Biochemist: The target is a DUF433 domain-containing protein from Chloroflexota: MLKQFKPSDLVVEVVNGEPYKYYPLGEHVVMAPGVCGGRPTFKYTRLEVEIVLVDLKAGYSIDDVIVDFQRSNLTKEAVQEAIDLAQEAFLTSSKSALPAAV

The starting nanobody, numbered sequentially along its chain, is: EVQLVESGGGVVQPGGSLRLSCAASGSDLSVIVMAWYRQAPGKQRELVALILGSGKTISADSVKGRFTISRVNAKDTVYLQMNSLRPEDTALYYCYMLMTKDGPEYAYWGQGTLVTVSS

Co-folded model of the target and the binder:
Amino acid sequence: MLKQFKPSDLVVEVVNGEPYKYYPLGEHVVMAPGVCGGRPTFKYTRLEVEIVLVDLKAGYSIDDVIVDFQRSNLTKEAVQEAIDLAQEAFLTSSKSALPAAV
Amino acid sequence: EVQLVESGGGVVQPGGSLRLSCAASGSDLSVIVMAWYRQAPGKQRELVALILGSGKTISADSVKGRFTISRVNAKDTVYLQMNSLRPEDTALYYCYMLMTKDGPEYAYWGQGTLVTVSS
Repeated sequence: MLKQFKPSDLVVEVVNGEPYKYYPLGEHVVMAPGVCGGRPTFKYTRLEVEIVLVDLKAGYSIDDVIVDFQRSNLTKEAVQEAIDLAQEAFLTSSKSALPAAV
Repeated sequence: EVQLVESGGGVVQPGGSLRLSCAASGSDLSVIVMAWYRQAPGKQRELVALILGSGKTISADSVKGRFTISRVNAKDTVYLQMNSLRPEDTALYYCYMLMTKDGPEYAYWGQGTLVTVSS
């Protein structure tokens, strides 16, 4: 089942003198209200996870993706976490797709 | 302050073509990503196509072979050439740019331009 955040799960940090508020999906991937509409982004960036996943889906390697987004300081660990989260979300939600046992 | 100005939307018959354009005004920022998204009524926003600062392009499978994203070299202008339009392409189309200068990132969205494909 996908994680459901409570308001108390919100993390607040100070980054460059400004508050940075987010719900952590992992160490590298967050959902930050006020950043890209709260959609999943890599922590401390405005780079949406969707864009990185689209790059991978097009058949590019993790190393290729890191080069594409080096200006966002994208790391291999962050990309791997995004992949793991997508896998977890798919496997979790697919279990609920089965009809109830008769 | 950067603003994205979209144009080219309209009403067209199935099988028709449209060309969307989007320009960033007053920018000294470098482009990381330029993209087109769309949102049909009652549906989630979806990525249609993107182009990276390197010139690499990627399109969603649903539009592959029909839509082509492109940019003007050394300018913050992006186009979406839409051919063989279908009724399911009807949506509000948004321009998106991710840009940077010396570390800080800036994400900009256009207001959207409506594309309606109907007979």

Where do they meet?

Structural biologist: On target helices carrying I51, V54, D55, D68 and F69, and loops carrying R46, Y60, R71 and S72. Every structure and binding verdict here is computed, not measured.

Biochemist: Round one makes E105Q and A107Q in the binder's CDR3. E105 packs against target T45 and R46, hydrogen-bonding to S72 and the R46 backbone; A107 grazes C36 and R46. Is the pair neutral?

Structural biologist: No, it's predicted to be detrimental. Q107 hydrogen-bonds to R46, and Q105 keeps its hydrogen bonds but loses the T45 and R46 packing. Removing negative charge near an arginine may contribute.

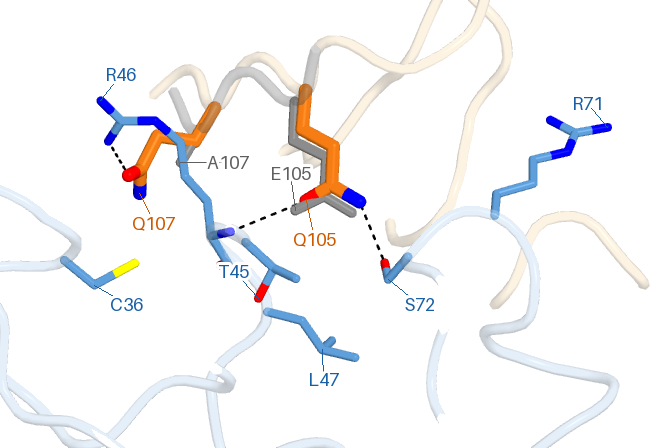
E105Q and A107Q near target T45, R46 and S72, with old side chains gray, new ones orange and target residues blue. Each close-up shows one of several predicted models, with close polar atoms joined by dashes; the text counts only contacts that most of the models share.

Biochemist: In CDR2, K56 forms salt bridges with target D55 and D68 and touches Y60; I58 rests on D55 and A58. Are K56L and I58T likely to strengthen binding?

Structural biologist: No, they probably weaken it greatly. No reliable pose emerges. Leucine cannot form salt bridges, though either mutation could be responsible.

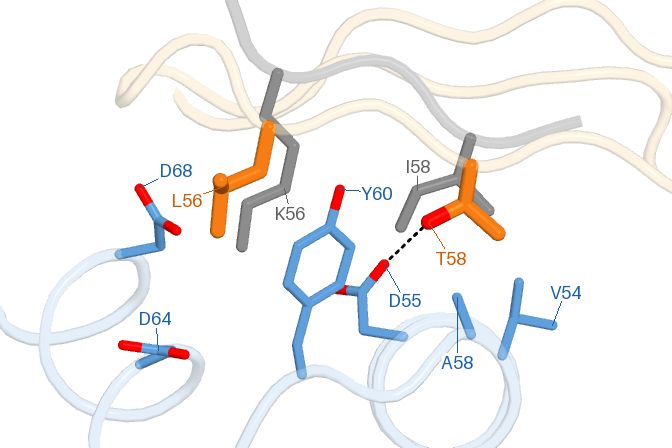
K56L and I58T near target D55, A58 and D68.

Biochemist: CDR3's Y96 lies against target I51. Does Y96R bind less or more avidly than the baseline?

Structural biologist: Far less avidly, by prediction, with no dependable pose. Positive charge may fit poorly near I51 and the target's arginines.

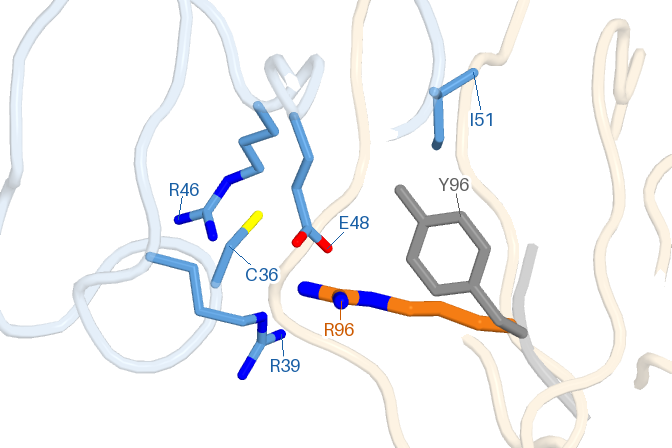
Y96R, laid onto the baseline pose, near target R39, R46 and I51.

Biochemist: Would I58H with E105P outcompete the baseline? They alter the contacts with target D55 and A58, and with the R46 loop.

Structural biologist: No, it's expected to lose badly, and its placement is uncertain. Proline lacks glutamate's hydrogen-bonding groups, but histidine may share the blame.

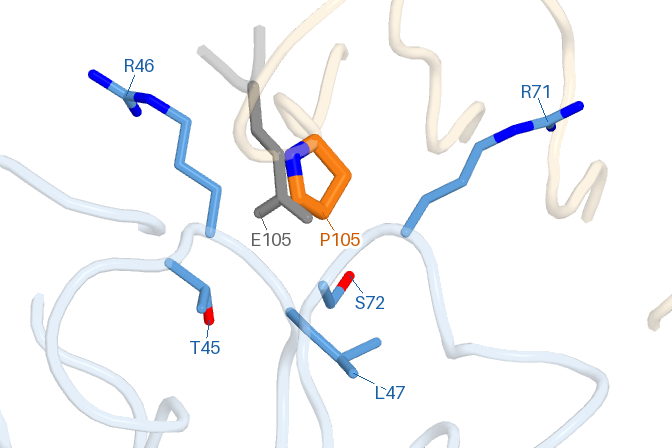
E105P near target T45, R46 and S72.

Biochemist: CDR1's I32 packs against target F69. Should I expect a boost from I32Q?

Structural biologist: No, expect a steep decline. The model finds no convincing pose; a polar amide may suit that aromatic ring poorly.

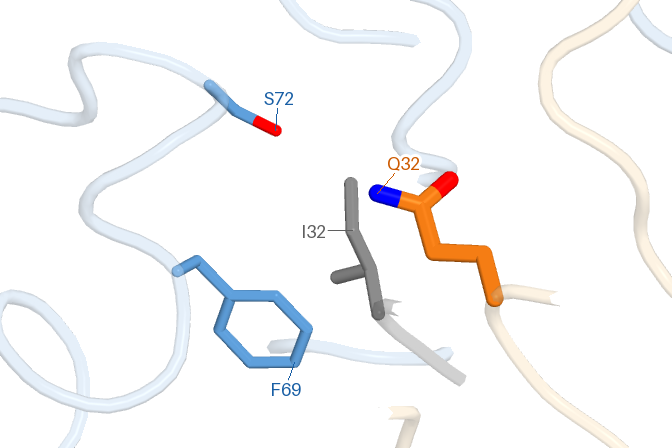
I32Q near target F69 and S72.

Biochemist: And I32T, at the same F69 contact: good idea or bad?

Structural biologist: Predicted binding drops sharply, again without a settled pose. Threonine keeps the branching, so the loss of nonpolar surface may be what matters.

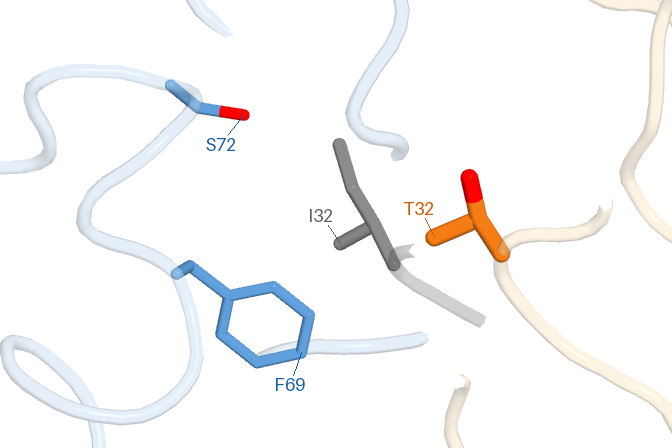
I32T near target F69 and S72.

Biochemist: Is I32V with Y106L neutral? Besides the F69 contact, that changes a CDR3 tyrosine skimming target R46.

Structural biologist: No, it's modelled as highly detrimental, with no trustworthy pose. Even valine may be too short, but Y106L confounds that reading.

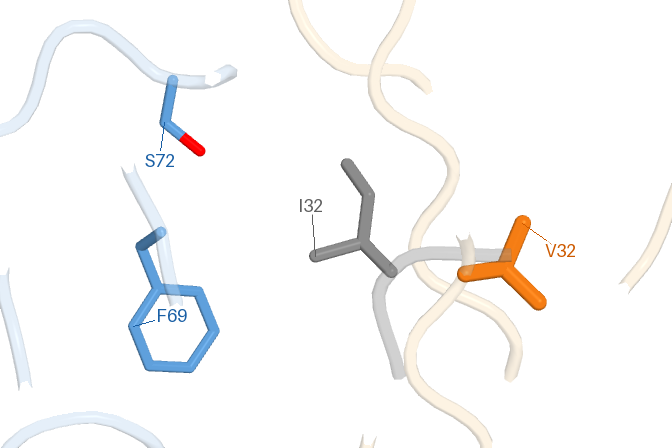
I32V near target F69 and S72.

Biochemist: Back to A107, which only brushes target C36 and R46. Is A107D likely to strengthen binding?

Structural biologist: Yes, likely, and it becomes the baseline. D107 packs against R46 and forms a salt bridge, the probable source of the gain. Elsewhere, binder K56 settles against D68 while Y96 eases off I51.

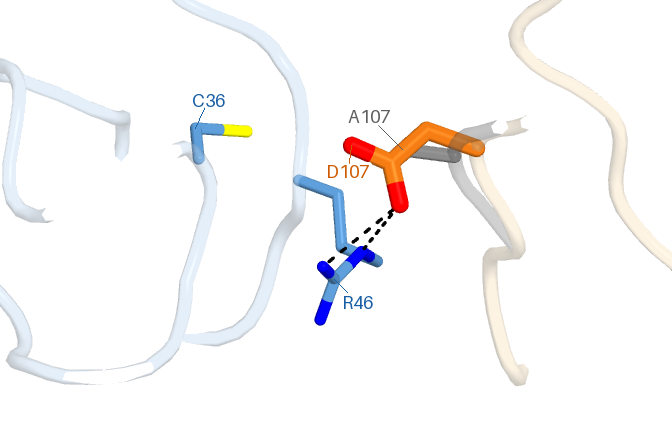
A107D near target C36 and R46.

Biochemist: D107F replaces that partner of R46. Less or more avid?

Structural biologist: Much less, the prediction says, and no clear pose survives. Phenylalanine forfeits the salt bridge. Since alanine is tolerated here, bulk probably hurts too.

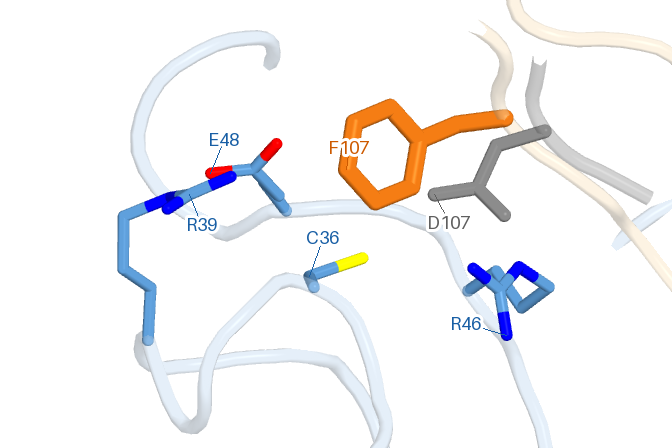
D107F near target C36, R39, R46 and E48.

Biochemist: CDR1's L29 has no steady target contact. Would L29G outcompete the baseline?

Structural biologist: Plausibly it would, so it's carried forward. G29 makes no steady contact either, but neighbouring S30 now packs against target R71. Glycine may let the loop adjust, although the contacts don't establish why.

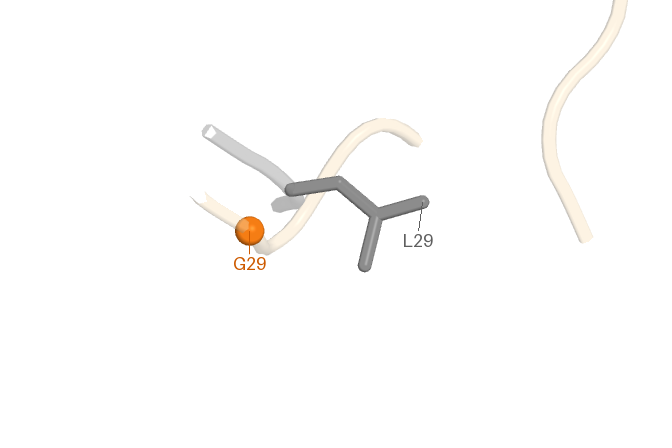
L29G, with no target residue close enough to draw.

Biochemist: Should I expect a boost from K56L with Y106G? The lysine bridges target D55 and D68; the tyrosine barely reaches R46.

Structural biologist: No, expect a large decline, with no credible pose. Both K56L variants fare badly, suggesting that the charge matters, though neither isolates it.

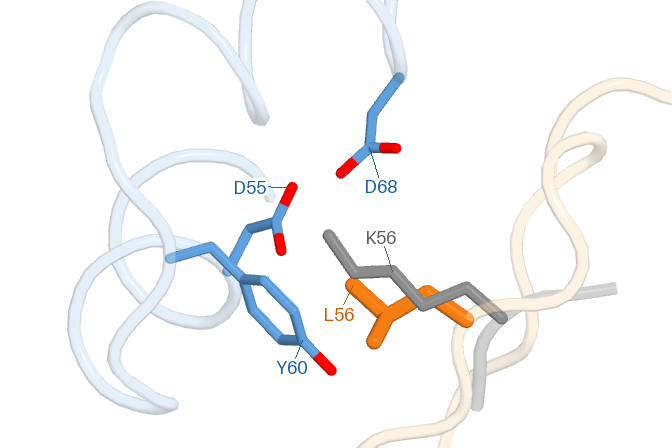
K56L, laid onto the baseline pose, near target D55, Y60 and D68.

Biochemist: In CDR3, Y96 now grazes target R46 and I51, while L98 packs against R46 and L47. Y96N with L98P: good idea or bad?

Structural biologist: Computed binding plunges, and the pose is unresolved. Proline could distort the backbone, or losing the tyrosine could unsettle the nanobody.

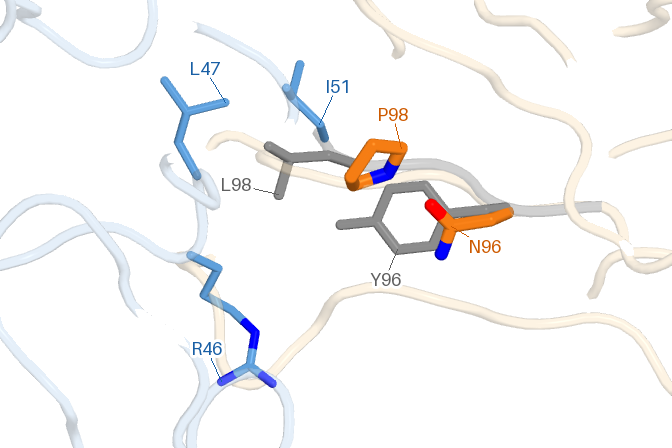
Y96N and L98P, laid onto the baseline pose, near target R46, L47 and I51.

Biochemist: CDR2's L52 sits against target D68 and F69. Is L52R neutral?

Structural biologist: No, it's predicted to be detrimental. R52 still touches F69 and forms salt bridges with D55 and D68, but binder K56 loses its bridge to D55. The two cations apparently compete, and new contacts from S54 and I58 don't compensate.

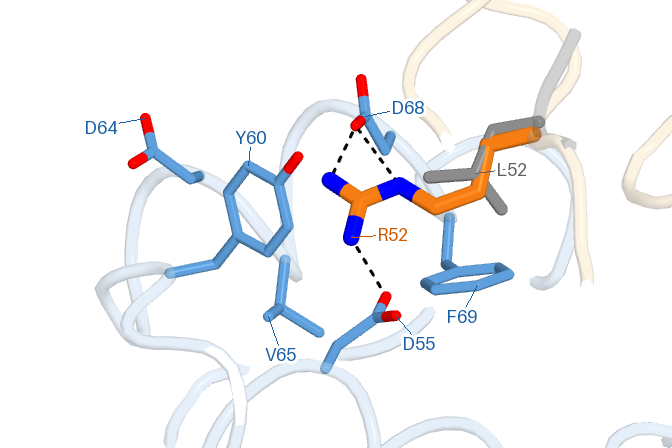
L52R near target D55, D68 and F69.

Biochemist: CDR1's V33 by now only skims target I51, and I58 rests on D55 and A58. Are V33Y and I58L likely to strengthen binding?

Structural biologist: Yes, likely, and both join the baseline. Y33 packs against I51, as does binder L50, while L58 lies across V54, D55 and Y60. Fuller coverage of that helix probably helps, though neither mutation earns separate credit.

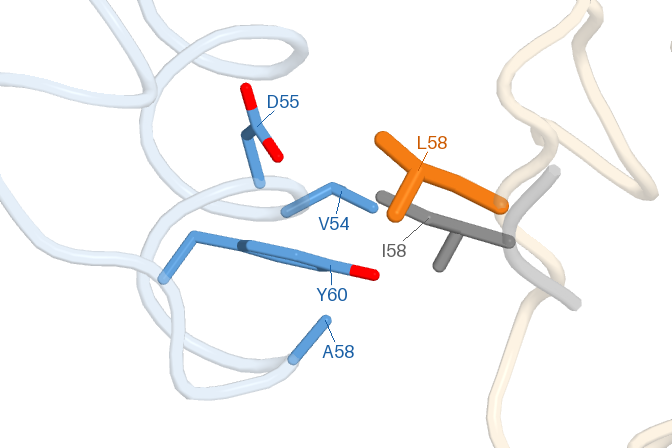
I58L near target V54, D55, A58 and Y60.

Biochemist: CDR1's S30 leans on target R71. Is S30L less or more avid?

Structural biologist: About equally avid in the model, so serine stays. Leucine touches the same arginine, and its extra bulk seems to add little.

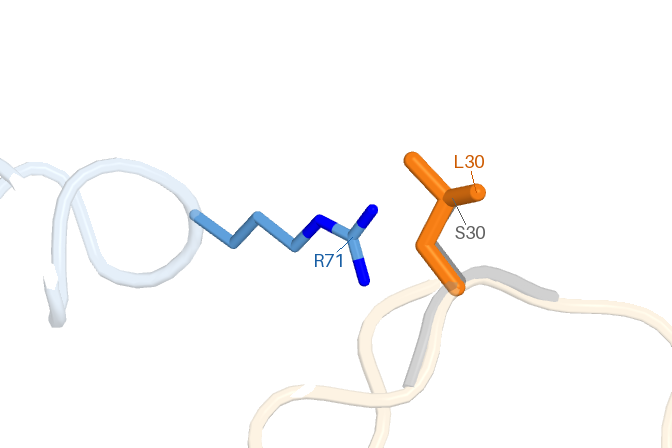
S30L beside target R71.

Biochemist: L58 covers target V54, D55 and Y60. Would L58G outcompete the baseline?

Structural biologist: No, it's predicted to lose by a wide margin. Glycine scarcely reaches V54, and binder K56 loses its D55 bridge, despite new packing from Y33, L47 and L50. The leucine probably both fills space and steadies the lysine's pairing.

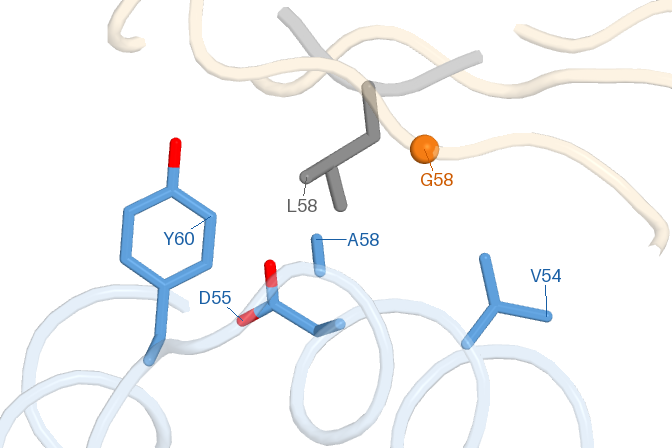
L58G near target V54, D55 and Y60.

Biochemist: E105 packs against target T45, R46 and S72, hydrogen-bonding to the latter two. Should I expect a boost from E105T?

Structural biologist: No, expect a decline. T105 keeps only the hydrogen bond to the R46 backbone. It probably lacks glutamate's reach, and its charge may be missed too.

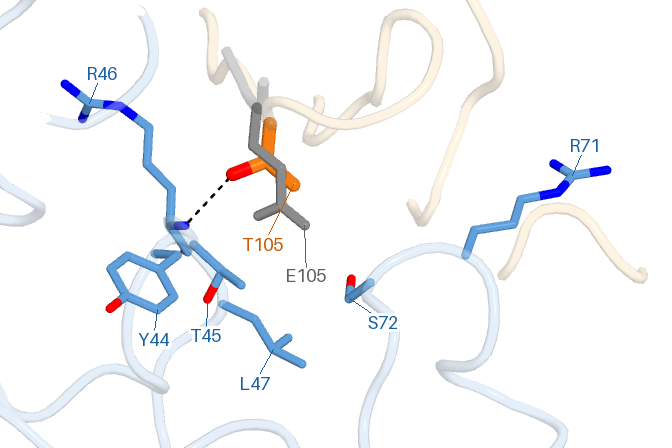
E105T near target T45, R46 and S72.

Biochemist: Which design is best overall?

Structural biologist: The one carrying L29G, V33Y, I58L and A107D. It has a confidently modelled interface and is predicted to bind far better than the start.

Its sequence is: EVQLVESGGGVVQPGGSLRLSCAASGSDGSVIYMAWYRQAPGKQRELVALILGSGKTLSADSVKGRFTISRVNAKDTVYLQMNSLRPEDTALYYCYMLMTKDGPEYDYWGQGTLVTVSS

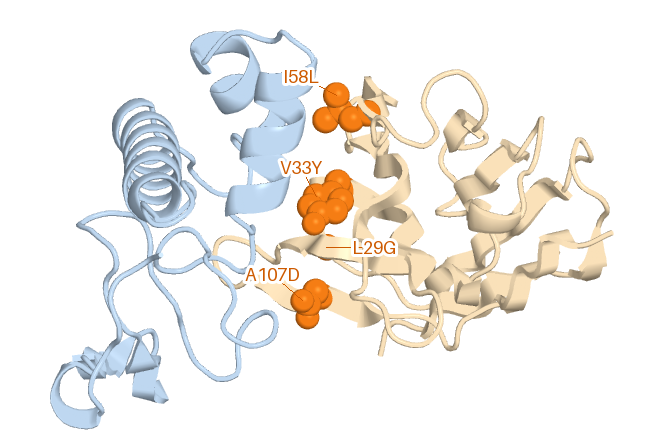
The final complex, target pale blue and binder pale orange, with mutated side chains as orange spheres.

Biochemist: So what does this target want from a binder?

Structural biologist: The predictions favor hydrophobic packing with well-placed charges. Binder I32 and L52 cover target F69, Y33 and L50 meet I51, and L58 spans V54 to Y60. K56 pairs with the target's D55 and D68. At the target's R46 loop, they favor L98 for packing, a long hydrogen-bonding glutamate at 105 and a short acid at 107. Away from the contacts, glycine is preferred to leucine at 29, while position 30 accepts serine or leucine.

They argue against polar residues at 32, arginine at 52 or 96, a bulky aromatic at 107, and stripping away the side chain at 58. An added salt bridge is expected to help only if it fits alongside those already there.